An archaeal HTH marR-type domain as a target for a helical minibinder

The binder covers a patch built mostly from two stretches of helix on the target, an HTH marR-type domain from Archaea. The middle of the patch is greasy, with aromatic and aliphatic side chains around a tryptophan, while its edges carry mostly positive charge, relieved by a few acidic residues. The binder is a 77-residue helical minibinder. Both the complexes and the verdicts on binding described here were computed from predicted structures, not measured at the bench.

Target sequence: MIKVITFSCKRISKGDLIKCAFALNKTEYNLLIFLLENDKKYTASQISELMRLDRTTIQKAVKDLVGKGLVVRLQRNIRGGGYTFLYAINGKEDIKGKIKRVIHTWCKGVEEAISDL
Starting binder sequence: DEELEEFLRLNLSVAKNSSDDEVVSFGISMLYFFYQEGEMSREEVERMLREIKEAQKLSPEAQKAIDSYLKYVEENQ

Predicted structure:
Amino acid sequence: MIKVITFSCKRISKGDLIKCAFALNKTEYNLLIFLLENDKKYTASQISELMRLDRTTIQKAVKDLVGKGLVVRLQRNIRGGGYTFLYAINGKEDIKGKIKRVIHTWCKGVEEAISDL
Amino acid sequence: DEELEEFLRLNLSVAKNSSDDEVVSFGISMLYFFYQEGEMSREEVERMLREIKEAQKLSPEAQKAIDSYLKYVEENQ
Repeated sequence: MIKVITFSCKRISKGDLIKCAFALNKTEYNLLIFLLENDKKYTASQISELMRLDRTTIQKAVKDLVGKGLVVRLQRNIRGGGYTFLYAINGKEDIKGKIKRVIHTWCKGVEEAISDL
Repeated sequence: DEELEEFLRLNLSVAKNSSDDEVVSFGISMLYFFYQEGEMSREEVERMLREIKEAQKLSPEAQKAIDSYLKYVEENQ
């Protein structure tokens, strides 16, 4: 068990574990990391400019991250009518806790599978 | 690679038997990850994903993910 996990950890980066824990594609992962490193509120246009990705791509990625509870969408009304959306990380420590819980529980399942041999 | 094969078998067992939907989803994503890295054949990853799908009553989110992965695997012919 330890030998298998140690070998697999050499092949699986921290980023790959995060992608697997939340089922993220590359764009969603990069967006999540951007927001974790820059804990501010951004419009989709601001993210598009900073990450050099088109706005439609960013809008799809943030929608998925919001649906997974990793990003929060905030509505800001603008003077003169209309509104815009701001996006921010949804609890950095909560995200870390979710990753640790999933990996810990998975490891426990592996230990049980070995014990049933 | 014997260590990878053992890892994949244990991961498959966890994904098929866990009562934790997030752990099942994690196991599904790990299989897809190794497929994308070229460590698994198309036939192997498809077989394992279908085994999980048939062994588990997947949450709507896990069902969407596994179906998306199977579609991608089949389209890369």

In the starting design, helix 1 of the binder laid Phe7, Leu10 and Val14 along the target's Trp106 and Val110, and Asn11 hydrogen-bonded to Trp106. Helix 2 placed Phe26, Met30 and Phe33 around the target's Cys20. At the rim, binder Asp1 paired with target Arg11, and binder Asp20 and Glu22 with target Arg101.

The first design combined E3D, F7Y and D20E. It probably bound much less strongly than the starting design. Phe7 had packed on target Val4, Ile12 and Trp106, Glu3 on target Phe7, and Asp20 had paired with Arg101. The model gave no trustworthy placement for the new side chains, so the contacts cannot say which change did the harm. One possible reason is that tyrosine brought a polar hydroxyl into a greasy pocket. The starting design remained the working design.

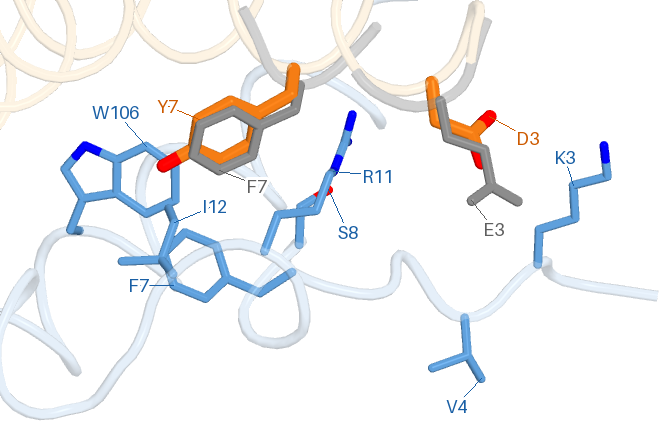
The F7Y and E3D replacements near target Phe7, Ile12 and Trp106, with old side chains gray, new ones orange and target residues blue. Here and below, any dashes link polar atoms that lie close in one sampled model; a bond that most other predictions lack is treated as absent in the text.

The next design carried N17R, M30L and Y72R. These replacements were predicted to improve affinity for the target. On helix 1, Asn17 had touched nothing steadily, whereas Arg17 formed a salt bridge with target Asp116. On helix 2, residue 30 kept Cys20 but exchanged Ile12 for Trp106. Residue 72, on helix 4, touched nothing before or after. The new charge pair may have helped, though the three changes were not separated. All three were carried forward.

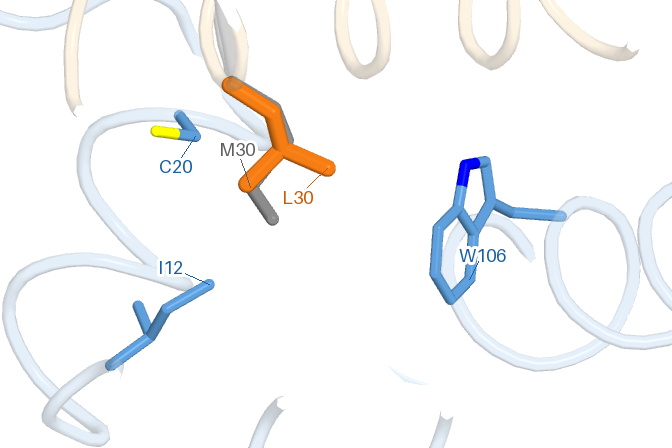
The M30L replacement beside target Ile12, Cys20 and Trp106.

V14M, E22N and F26I were then made together. By the model's estimate they left the binder far less sticky toward the target. Val14 had packed on Trp106, Gly109 and Val110; Glu22 had paired with Arg101; and Phe26 had reached Leu17, Cys20, Ala21, Val102 and Trp106. No reliable new contacts could be read. Asparagine has no charge to offer Arg101, and isoleucine lacks phenylalanine's aromatic ring, so either loss may have contributed. The working design was unchanged.

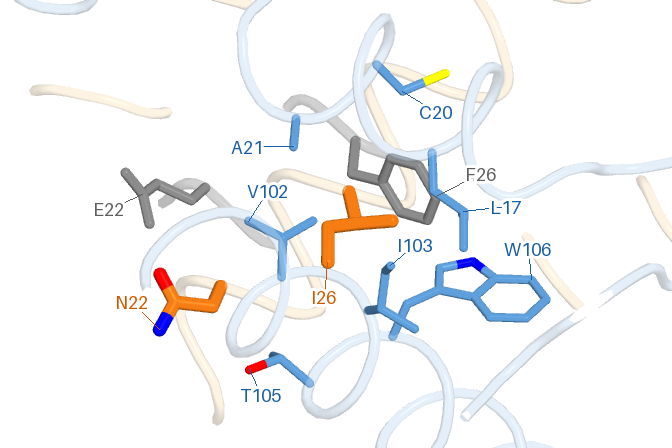
The F26I and E22N replacements among target Leu17, Cys20, Arg101, Val102 and Trp106.

D1S and Y35F came next, and the model had them weakening the interface with the target. Asp1, in the loop at the start of the chain, lost its salt bridge with target Arg11, since serine is uncharged. Tyr35 had no steady contact in either form. Glu22 gained a salt bridge with target Lys98, but this evidently did not compensate. Neither replacement was kept.

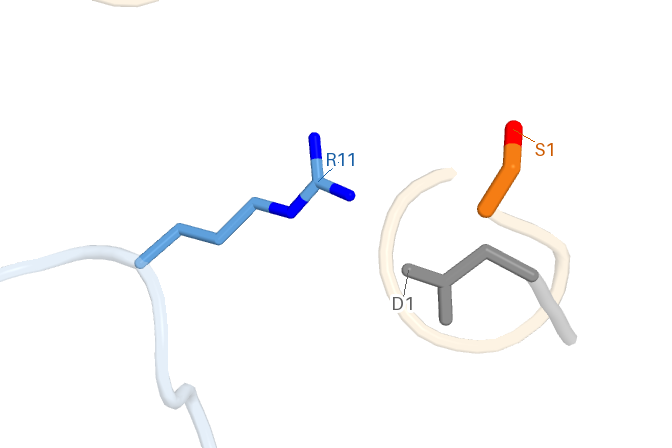
The D1S replacement facing target Arg11.

The following design joined N11K, V23Q and S29Y, and it probably bound much less strongly. Asn11 had hydrogen-bonded to and packed on Trp106, Val23 had packed on Thr105 and Trp106, and Ser29 had sat against Cys20. The new side chains had no dependable pose. All three were larger than those they replaced, and crowding is a plausible cause, though not one the contacts can confirm. The working design stood.

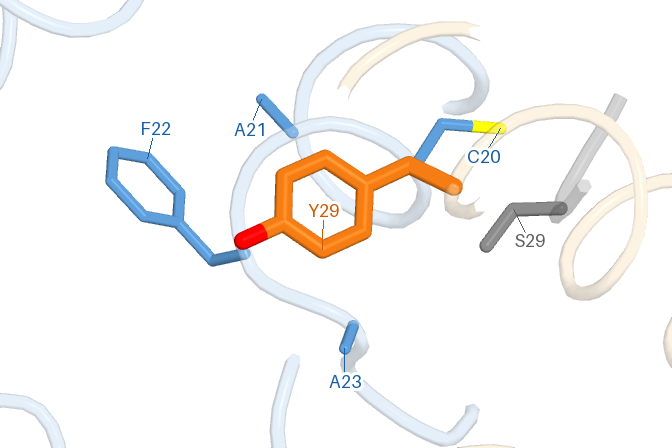
The S29Y replacement near target Cys20, Ala21 and Ala23.

L30A and E39D were tried as a pair, with a large predicted loss of affinity for the target. Leu30 had packed on Cys20 and Trp106, and Glu39, in the loop after helix 2, had paired with Arg11. No confident arrangement emerged for either new residue. Alanine offers much less greasy surface than leucine, which may explain part of the loss; aspartate keeps the charge on a shorter side chain. Both were dropped.

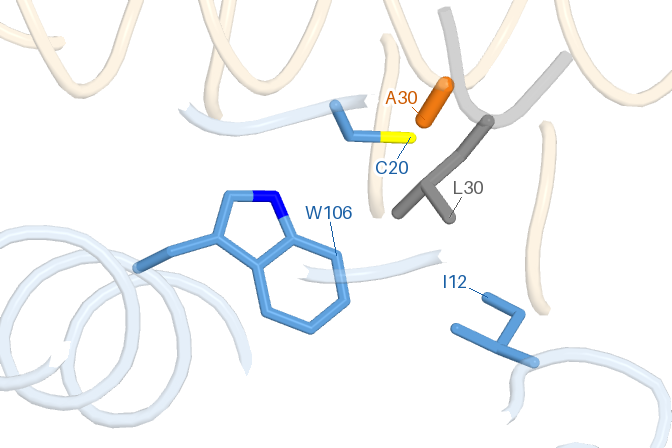
The L30A replacement beside target Cys20 and Trp106.

L10V, N11D and V14L altered three contact positions on helix 1 at once. The binder was predicted to become far less sticky toward the target. Leu10 had packed on Val110, Ala113 and Ile114, Asn11 had bonded to Trp106, and Val14 had packed on Trp106, Gly109 and Val110. The new contacts could not be resolved. The two aliphatic changes kept their greasy character, so side-chain size may matter here, as may the charge introduced at position 11. The working design did not change.

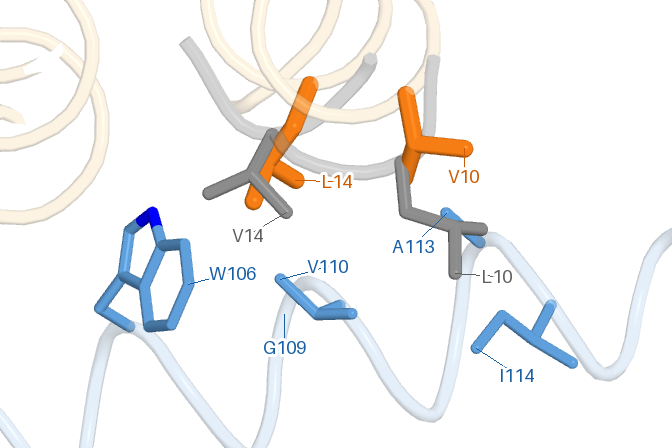
The V14L and L10V replacements along target Trp106, Val110, Ala113 and Ile114.

F7V, E22S and E39D followed, and the model judged the interface with the target much weakened. Binder Phe7 had packed on target Val4, Phe7 and Trp106, while Glu22 and Glu39 had paired with Arg101 and Arg11. With no confident pose, the blame cannot be divided, but valine is smaller and not aromatic, and serine carries no charge. None was retained.

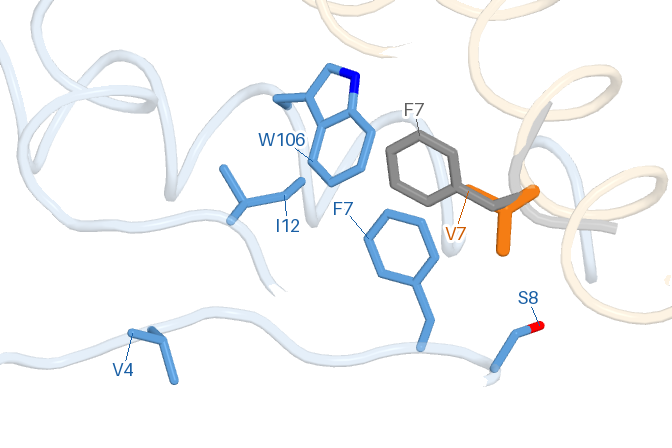
The F7V replacement, made with E22S and E39D, near target Val4, Phe7 and Trp106.

F7V returned with a different partner, E61A on helix 4. This variant, too, probably bound much less strongly. Here the contacts could be read: Val7 kept target Phe7 but lost Val4 and Trp106, and Leu30 let go of Cys20. Glu61 had only grazed Lys68, and Glu22 gained a salt bridge with Lys98. The lost aromatic bulk at position 7 is the likeliest reason, although E61A was not tested alone. The working design kept Phe7.

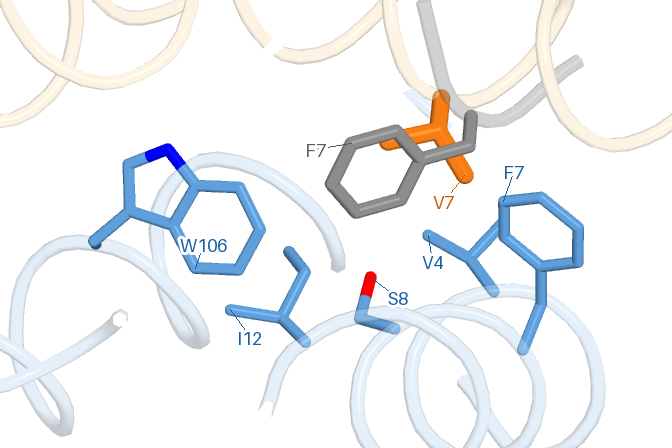
The F7V replacement, made with E61A, near target Val4, Phe7 and Trp106.

E22D and A65T were combined next, and together they were predicted to improve affinity for the target. Asp22 kept the salt bridge with Arg101 and added one with Lys98, giving up its packing on Val102. Thr65, on helix 4, made only a faint contact with Ala23. An acid facing two positive charges suits this rim and may account for the gain. Both replacements entered the working design.

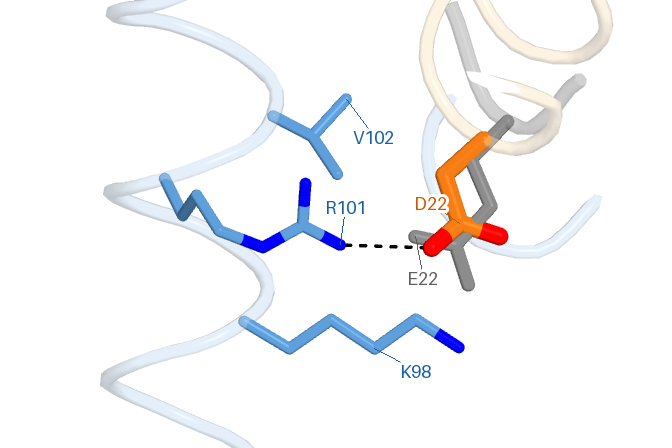
The E22D replacement facing target Lys98 and Arg101.

L10E, R17Q, D20V and F33L were then introduced together, and by prediction the binder became far less sticky toward the target. Leu10 had packed on Val110, Ala113 and Ile114, Arg17 had paired with Asp116, Asp20 with Arg101, and Phe33 had packed on Ile12 and Asp16. The new contacts were unresolved. A charge placed on a greasy patch and two charge pairs removed are all plausible causes. The working design was left alone.

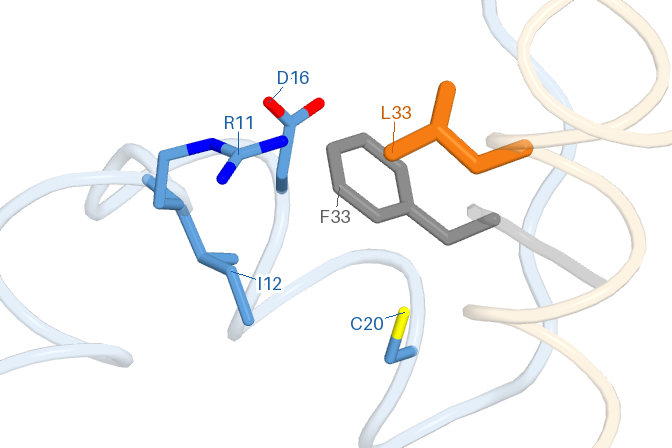
The F33L replacement, laid onto the earlier design's pose, near target Ile12, Asp16 and Cys20.

K16M, F33M, E37R and K57R formed the next design, which the model credited with a stronger interface with the target. On helix 2, Met33 kept Asp16 and exchanged Ile12 for Cys20. Glu37 had touched nothing, whereas the side chain of Arg37 hydrogen-bonded to the backbone of Arg11 and formed a salt bridge with Asp16. Residues 16 and 57 made no steady contact. Phe7 also gained Ile12, while Phe34 lost Arg11. Arg37's opposite charge to Asp16 may have helped, but the effects were not isolated. All four were carried forward.

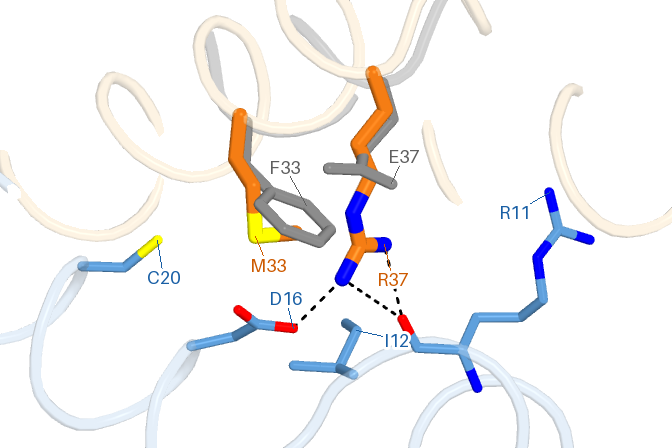
The F33M and E37R replacements near target Arg11, Asp16 and Cys20.

V14A was paired with Y69A, and the variant probably bound less strongly. Ala14 still packed on Gly109 and Val110 but no longer reached Trp106, as might be expected of a smaller side chain. Tyr69, on helix 4, lost only a faint touch on Ala23, and Asp22 gained packing on Val102. Neither replacement was kept.

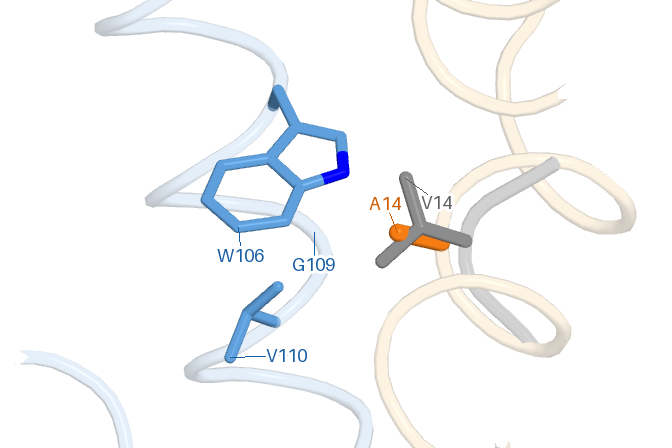
The V14A replacement beside target Trp106, Gly109 and Val110.

V23L and T65V brought a large predicted loss of affinity for the target. Leu23 held Thr105 and Trp106 but lost Val102, and Thr65's slight contact with Ala23 vanished. Elsewhere, Phe7 lost Val4 and Val14 lost Trp106. The bulkier leucine may have disturbed the surrounding packing. The working design kept Val23 and Thr65.

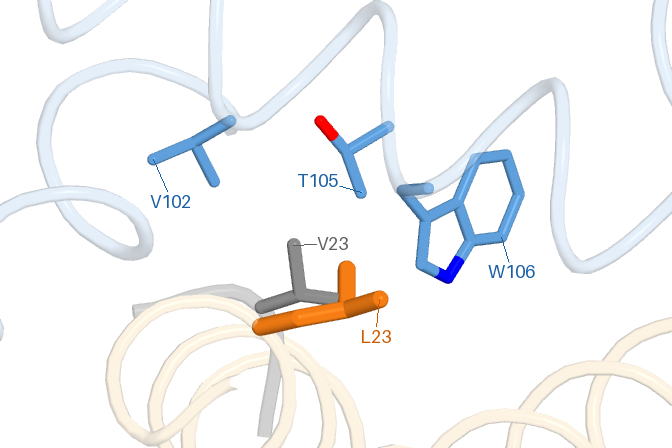
The V23L replacement near target Val102, Thr105 and Trp106.

S13L and L30M were predicted to leave the binder about as sticky toward the target as before. Leu13 turned a glancing touch on Ala113 into real packing, but Leu10 lost Val110. Met30 packed on the same Cys20 and Trp106 as Leu30, as its similar size and greasiness would suggest. With nothing gained, the working design stayed as it was.

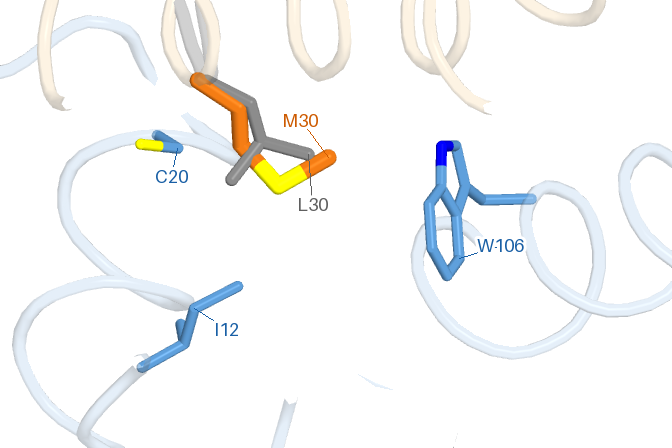
The L30M replacement beside target Cys20 and Trp106.

R37S and Y69F were made together, and the model showed the interface with the target greatly weakened. Ser37 lost both the hydrogen bond to Arg11's backbone and the salt bridge with Asp16; serine has no charge to pair with the acid. Phe69 lost a faint touch on Ala23. Leu4, Phe7 and Met33 each dropped a contact as well, while Phe26 gained Ile103. Neither replacement was adopted.

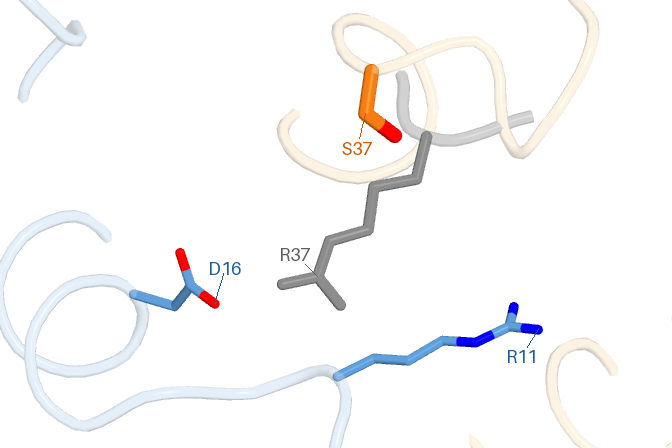
The R37S replacement near target Arg11 and Asp16.

The best design overall was therefore the one completed by K16M, F33M, E37R and K57R, which also carried N17R, M30L, Y72R, E22D and A65T. It was predicted to bind far more strongly than the starting design.

Final binder sequence: DEELEEFLRLNLSVAMRSSDDDVVSFGISLLYMFYQRGEMSREEVERMLREIKEAQRLSPEAQKTIDSYLKRVEENQ

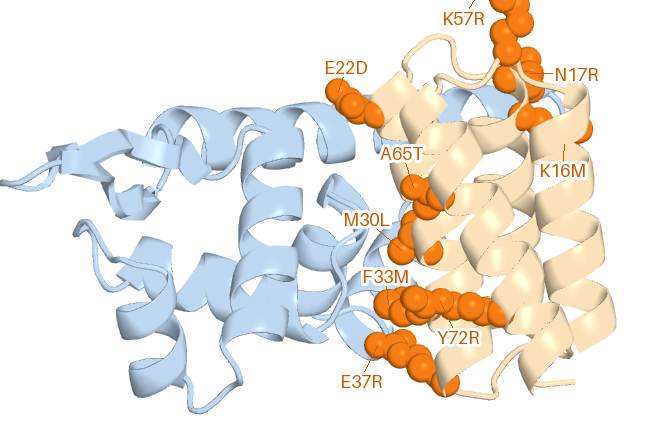
The whole final complex, with the target pale blue, the binder pale orange and the side chains that differ from the start shown as orange spheres.

The predictions favor a binder with a greasy center and a charged rim matched to this target. Around Trp106 they favor Phe7, Leu10, Val14, Val23 and Phe26; every replacement tried at these positions came in a design that fared worse, even when the new side chain was also greasy. Position 30 needs greasy bulk: leucine and methionine looked interchangeable, while alanine appeared in a much weaker design. Methionine served at position 33, and Asn11 and Ser29 are best left alone. At the rim, acids suit positions 1, 20, 22 and 39, facing Arg11, Lys98 and Arg101, and arginines suit positions 17 and 37, facing Asp116 and Asp16. What to avoid is trimming the side chains that meet Trp106, putting charge among them, or neutralizing the rim. Most replacements were tested in groups, so these preferences are firmer for the interface as a whole than for any single residue.